Q: A lone histidine sits in a loop at this site on a thioesterase domain-containing protein from saccharomyceta, near helices and an exposed strand. How does the starting minibinder meet that surface?

Target: MAALKFVRSVWESFRATSGVEPRLIDGLKITAAEPGKVNFELPIEKQHTNRLGILHGATLATIVDTSGSLALASRGLYSTGVSTDLSVTYLNSGGKVGDLLKGEVVCDKFGKTLAYTAVRFMNKNNEIVARGSHTKFVAAAWKDERNITDQLKPEVSESQASEATRTSFPKVK

Starting binder: HVIRIDDNTVFFIFDDDDDDSEVELLVRSVEEVEDEYGPGPWTLRLFRSPDGKIYIIIRYDNNQ

The two are predicted to dock like this:
């Protein structure tokens, strides 16, 4: 799909950029994407863990930061803005070397100035181990010539009718 | 700057300049807390302030 291909191209650009942080999660794999939602996995390796061999909170924080950008990429933004707010809640052990960490990030609101994302992490048993949120200032990112935002709009569906109902003042539906 | 607000809350203050990336600050902050208190549960908030600072607050849940 167009969303998955574009998100993967943005992810590759992150990995190609100099810096230690993208290399920490080099093994992250994008498994699915649609406009506004990205699924990913990380096979846990030693560099991701603390001295007890348990997934390090720093690895989670890195993914929360990066996955917010991937959620925006799923809407067609190539340059993914500047963070204004970020939160991480580490609830349970994310696993040990050899385990699979799973994640899903969504773009809750995609504005002209601010975009809001949320991420949740699950272990192999689909139990929630962590979650996060990431608010980004995106005004400048809209100007990037590499954007395909007009191609990656959510489709009109039953969810779109449901969204109109969320305004508390149904108009045409 | 590191400020201990109470037994389980650590406050980090960084300059919002080009010396370190946001992820580097996150990693350093979490590593310092986890080296002292162990792995979670914990919460982290980062916010970027108009005063030119980045604030990171980590509250560690099991140190009572």
């Amino acid at each position: 799909m167009a969303a998955l291909k574009f998100v993967r191209s943005v992810w590759e650009s992150f990995r190609a950029t100099s810096g230690v942080e993208p290399r920490l999660i080099d093994g992250l794999k994008i498994t699915a994407a649609e406009p506004g939602k990205v699924n990913f996995e990380l096979p846990i390796e030693k560099q991701h863990t603390n001295r007890l061999g348990i997934l390090h909170g720093a690895t989670l924080a890195t993914i929360v930061d990066t996955s917010g950008s991937l959620a925006l990429a799923s809407r067609g933004l190539y340059s993914t803005g500047v963070s204004t707010d970020l939160s991480v809640t580490y609830l349970n052990s994310g696993g040990k070397v050899g385990d699979l960490l799973k994640g899903e990030v969504v773009c809750d609101k995609f504005g002209k100035t601010l975009a809001y994302t949320a991420v949740r992490f699950m272990n192999k048993n689909n139990e929630i181990v962590a979650r996060g949120s990431h608010t980004k200032f995106v005004a400048a990112a809209w100007k990037d010539e590499r954007n395909i935002t007009d191609q990656l709009k959510p489709e009109v569906s039953e969810s779109q009718a449901s969204e109109a109902t969320r305004t508390s003042f149904p108009k045409v539906k | 700057h590191v400020i201990r607000i109470d037994d389980n809350t650590v406050f980090f203050i960084f300059d919002d300049d080009d010396d370190d990336s946001e992820v580097e600050l996150l990693v350093r902050s979490v590593e310092e807390v986890e080296d002292e208190y162990g792995p979670g549960p914990w919460t982290l908030r980062l916010f970027r302030s108009p005063d030119g600072k980045i604030y990171i607050i980590i509250r560690y849940d099991n140190n009572q």

A: Its first helix lies across target E21, G57, A58, T62 and D65, with binder E34 reaching that histidine, H56. Its third strand pairs with the target strand from T84 to Y90. All structures and binding changes here are computed, and none is measured.

Q: The first round mutates the binder with L26->W/E31->L/R45->K/L46->F. What happens?

A: The result is a much poorer predicted binder, with no reliable placement on the target. Binder L26 originally rests against target D65 and L86, and binder L46 also touches L86. Two larger rings may crowd that spot, though the changes at 31 and 45 could contribute.

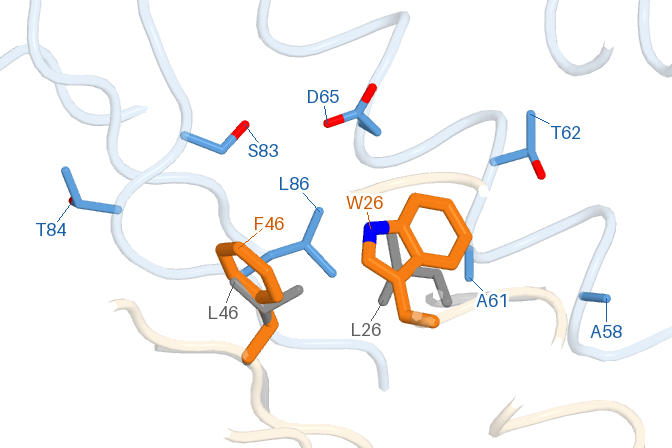
L26->W and L46->F near target D65 and L86, with old side chains gray, new ones orange and target residues blue. Throughout, dashed lines are the polar contacts of just the one model drawn; the text counts only contacts that most of the models share.

Q: What about V23->A/W42->Q?

A: This is expected to be a far weaker binder, and its position is uncertain. In the starting design, V23 contacts target E21, T62 and D65, while W42 covers target G57, V88 and Y90. Both mutations give up nonpolar surface, a plausible cause.

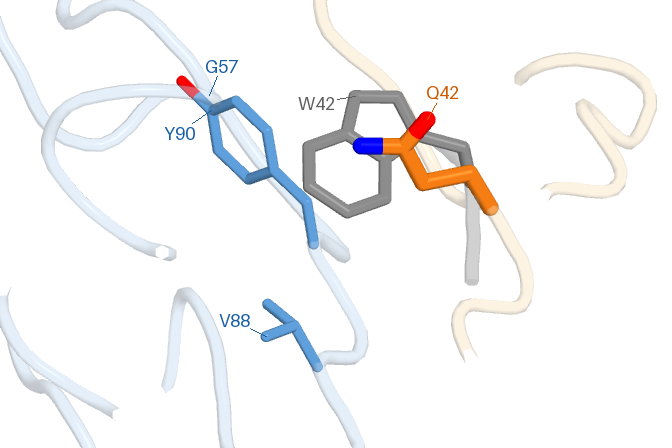
W42->Q, overlaid on the earlier pose, by target G57, V88 and Y90.

Q: And E22->D/L26->M/L46->F/F47->R?

A: That gives a better predicted binder, which becomes the working design. Binder E22 hydrogen-bonds to target S83 but sits close to the like charge of target D65. The shorter D22 gives up the bond and may ease the repulsion. Binder M26 keeps leucine's contacts, and F46 retains the backbone bond and packing with target L86 while adding target D85. Position 47 only grazes the target either way. No single mutation can take the credit.

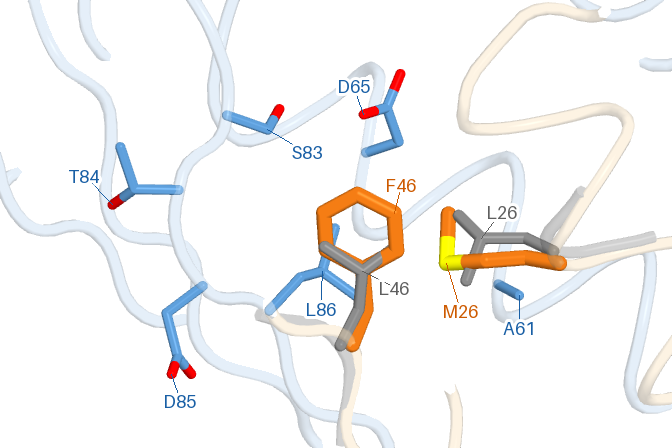
L46->F and L26->M beside target D65, D85 and L86.

Q: How does V23->A/W42->Q fare on this new background?

A: It is again a much poorer predicted binder, without a dependable pose. The newly adopted mutations apparently cannot replace binder V23's packing on the target helices, W42's packing near target Y90, or both.

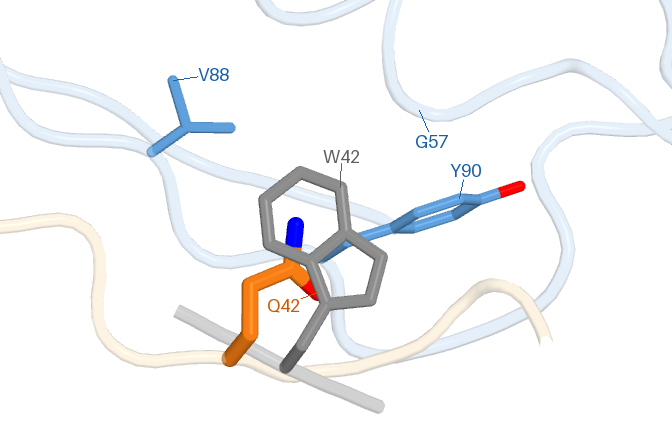
W42->Q, superimposed on the earlier pose, near target V88 and Y90.

Q: What does E31->N/E34->D do?

A: The design is expected to be a much stronger binder, and both mutations join the working design. Binder E31 only leans on target H56, whereas N31 hydrogen-bonds to it. Binder D34 trades glutamate's hydrogen bond with H56 for one with target N50, still packing on H56 and bonding to the target's G57 backbone.

Elsewhere, binder P39 settles against target I54 and N92 and forms a backbone bond with N92, while binder W42 loses contact with target V88. The shorter polar side chains may let this end of the binder sit closer to the target's loops, though their separate effects are unknown.

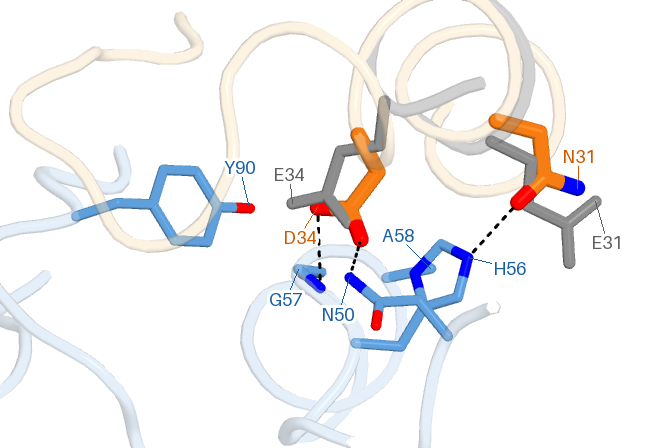
E34->D and E31->N around target N50, H56 and G57.

Q: With those in place, what comes of V23->A/W42->Q?

A: It remains a far poorer predicted binder and cannot be placed with confidence. By now binder W42 packs only on target Y90, while V23 still meets target E21, T62 and D65. The added loop contacts do not appear to make this pair dispensable.

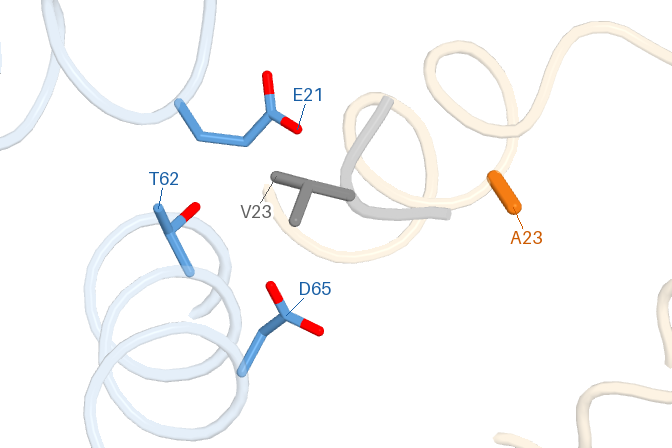
V23->A, laid over the earlier pose, among target E21, T62 and D65.

Q: How about V27->S/D34->H?

A: This variant is expected to be a much weaker binder. Binder V27 packs on target A58, which serine only skims. H34 loses aspartate's bonds to target N50 and G57 and hardly reaches target H56, perhaps because the ring fits poorly where a carboxylate accepts hydrogen bonds. Binder P39 also loses its backbone bond to target N92, and binder D22 comes near the like charge of target D65.

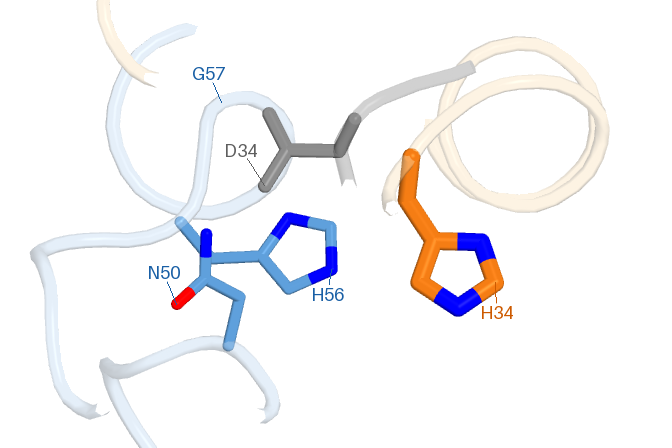
D34->H next to target N50, H56 and G57.

Q: What follows from D35->Q/P41->K/R47->H/R48->M?

A: A far poorer predicted binder, with no trustworthy pose. In the working design, D35 packs on target R51 and bonds to its backbone. Binder R48 lies against target V82 and T84 and bonds to the backbones of S83 and T84. Methionine has no comparable side-chain donor, so both ends of the interface may suffer. Binder positions 41 and 47 have little contact to lose.

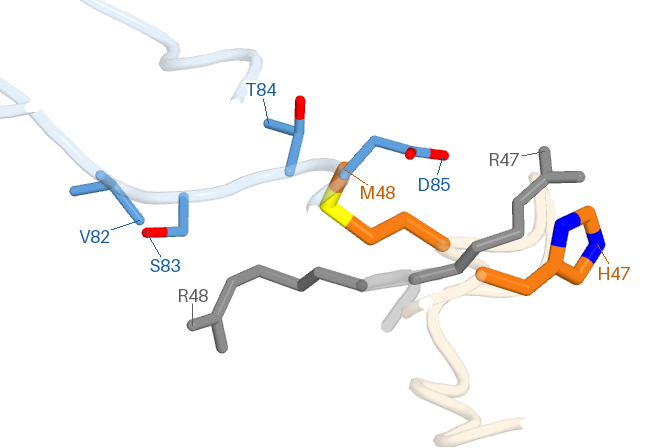
R48->M and R47->H, overlaid on the earlier pose, along target V82 to D85.

Q: And V30->A/L44->A?

A: The pair is expected to make a far weaker binder, and no convincing complex emerges. Binder V30 covers target G57 and A58, and binder L44 packs on target V88. Glycine and alanine offer little bulk, so the binder probably has to supply it, and trimming both side chains could leave a hollow.

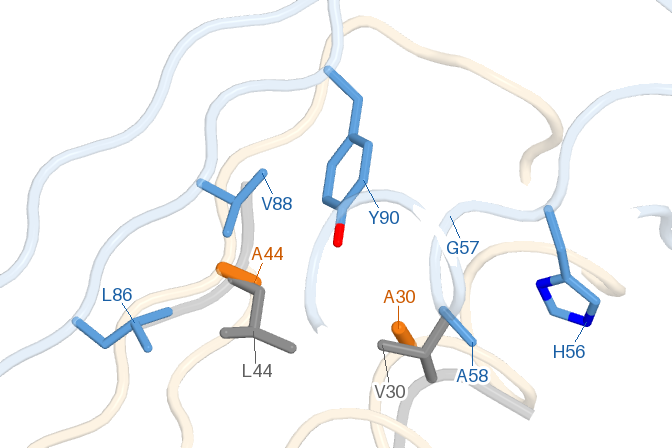
L44->A and V30->A facing target G57, A58 and V88.

Q: What is the effect of S21->H/T43->Y?

A: The outcome is a much poorer predicted binder whose placement is unclear. Binder S21 hydrogen-bonds to target E21, and binder T43 sits against target T89. Each small hydroxyl-bearing residue becomes a ring, which might disturb either contact, but the cause is unresolved.

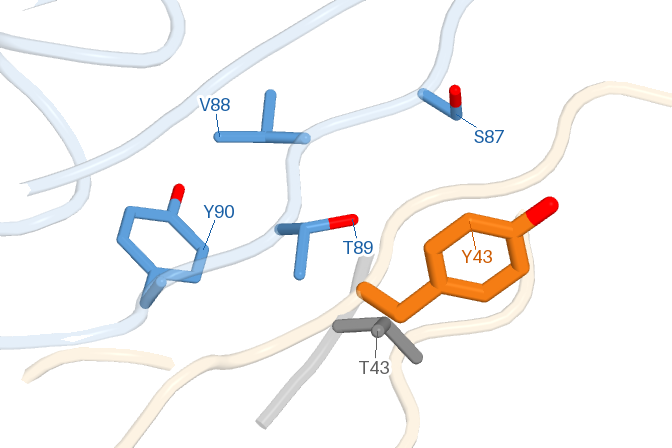
T43->Y, superimposed on the earlier pose, beside target S87 to Y90.

Q: Where does F11->Q/V23->A/W42->A/F46->L lead?

A: To a far poorer predicted binder. Binder A23 keeps target E21 but loses T62 and D65. Binder A42 and L46 keep their backbone bonds to target Y90 and L86, yet no longer pack on them, which suggests strand pairing alone is insufficient. Binder D34 also loses its bond to target N50 and its packing on H56, and binder V30 leaves target G57. New contacts from binder M26 to target A61 and binder R48 to target S83 do not compensate. Position 11 has no steady contact, though it could affect folding.

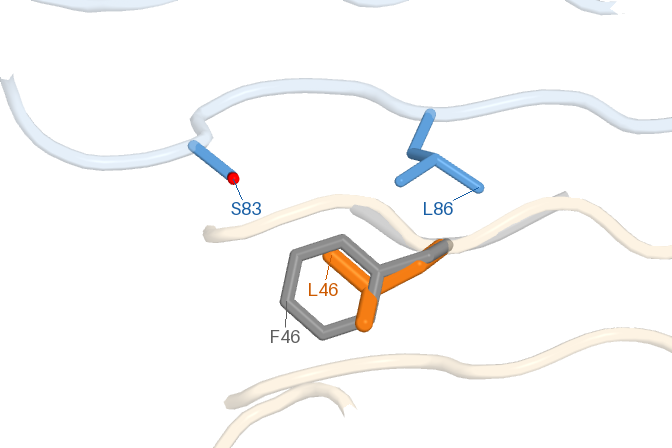
F46->L near target S83 and L86.

Q: What happens with E24->N/M26->D/G40->A/F46->Y?

A: It is expected to be a much weaker binder, with no settled position. Binder M26 and F46 both pack on target L86. Aspartate would put a charge against that leucine and near the acidic target D65, while tyrosine adds a hydroxyl that may lack a partner. Binder E24 and G40 merely brush the target, although replacing glycine could strain its loop.

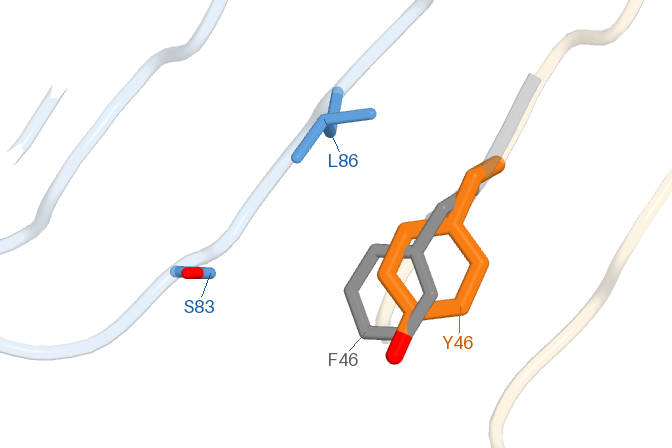
F46->Y, laid over the earlier pose, by target S83 and L86.

Q: And E24->D/V27->G/D35->E/L44->F?

A: This makes a far poorer predicted binder, and the pose is unreliable. Glycine removes the side chain that meets target A58 and can loosen a helix. Phenylalanine may not fit leucine's place against target V88, and a longer acid at 35 may miss the target's R51 backbone. These are possibilities only, and binder 24 has little contact to begin with.

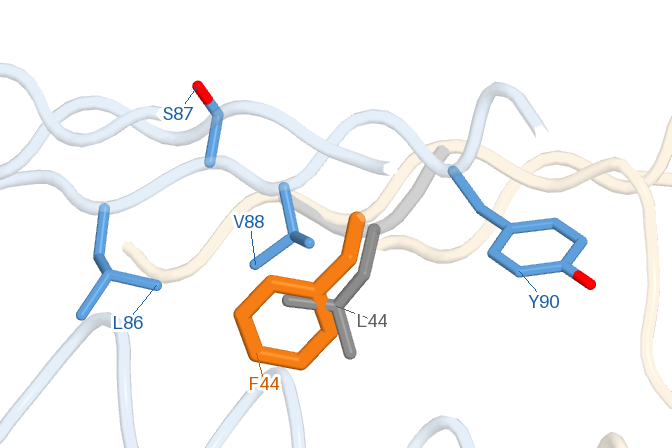
L44->F alongside target L86, V88 and Y90.

Q: What about R45->F/R47->F?

A: The variant is expected to be a far weaker binder. In the working design, R45 forms a salt bridge with target D85, whereas F45 just rests on target S87. Binder 47 grazes target T84 and D85 with either side chain. The lost bridge is the likelier explanation, though both mutations remove positive charge near D85.

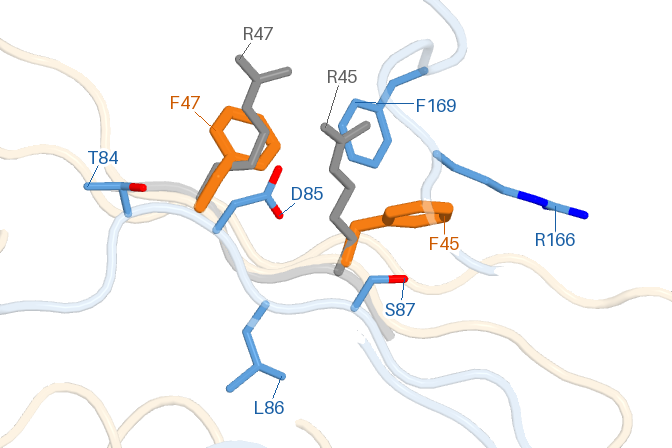
R45->F and R47->F with target D85, S87, R166 and F169.

Q: How does V23->I/D34->S/W42->M/L44->D turn out?

A: It is a much poorer predicted binder, lacking a credible pose. Aspartate at 44 would press a charge against the nonpolar target V88, and serine at 34 may be too short to link target N50 and G57. The mutations also alter binder V23's fit on the target helices and remove the ring that meets target Y90, so the blame cannot be divided.

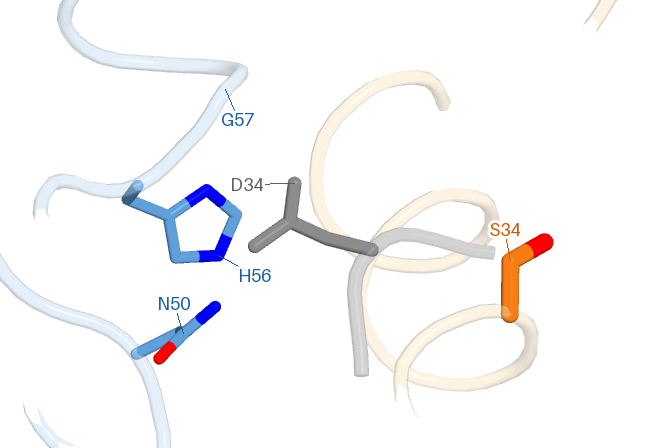
D34->S, overlaid on the earlier pose, near target N50, H56 and G57.

Q: And D35->K/F46->N?

A: This is expected to be a much weaker binder, with its placement in doubt. Lysine puts a positive charge where binder D35 meets target R51, and asparagine puts a small polar group where binder F46 meets target L86. Either mismatch could be responsible.

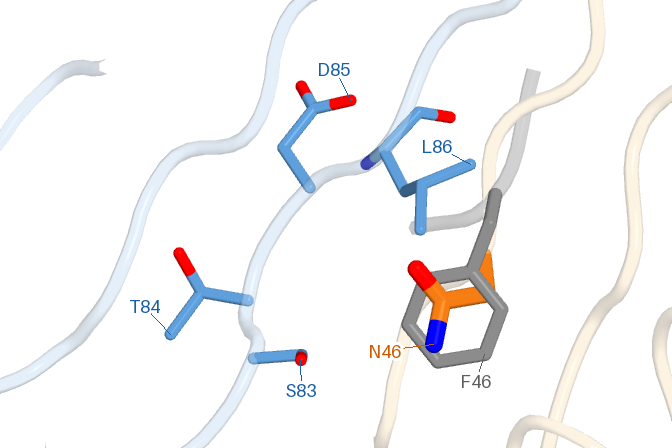
F46->N beside target S83 to L86.

Q: Which design comes out best overall?

A: The one from round five, carrying E22->D/L26->M/E31->N/E34->D/L46->F/F47->R. It is a far better predicted binder than the start, and its interface is modelled with confidence.

Its sequence: HVIRIDDNTVFFIFDDDDDDSDVELMVRSVNEVDDEYGPGPWTLRFRRSPDGKIYIIIRYDNNQ

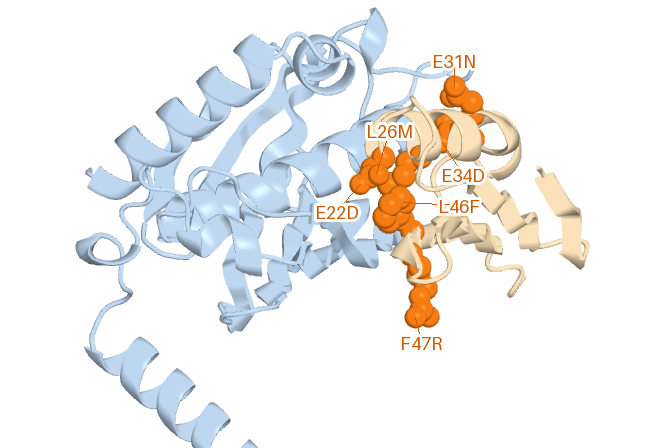
The whole final complex, with the target pale blue, the binder pale orange and side chains that differ from the start as orange spheres.

Q: So what does this target want from a binder?

A: The predictions favor a strand whose positions 42, 44, 46 and 48 pair with the backbone of target Y90, V88, L86 and T84. They favor nonpolar bulk from binder W42, L44 and F46, with R45 facing target D85 and R48 reaching the target's S83 backbone. On the binder helix, medium nonpolar side chains at 23, 26, 27 and 30 cover target T62, L86, A58 and G57. Short polar residues, binder N31, D34 and D35, suit target H56, N50 and R51, while binder P39 rests by target N92.

The predictions disfavor stripping back the nonpolar side chains, putting charged or polar groups against target L86 and V88, and replacing the acids at 34 and 35 or the arginine at 45. Every round combines mutations, so these preferences are firmer for groups of positions than for any single residue.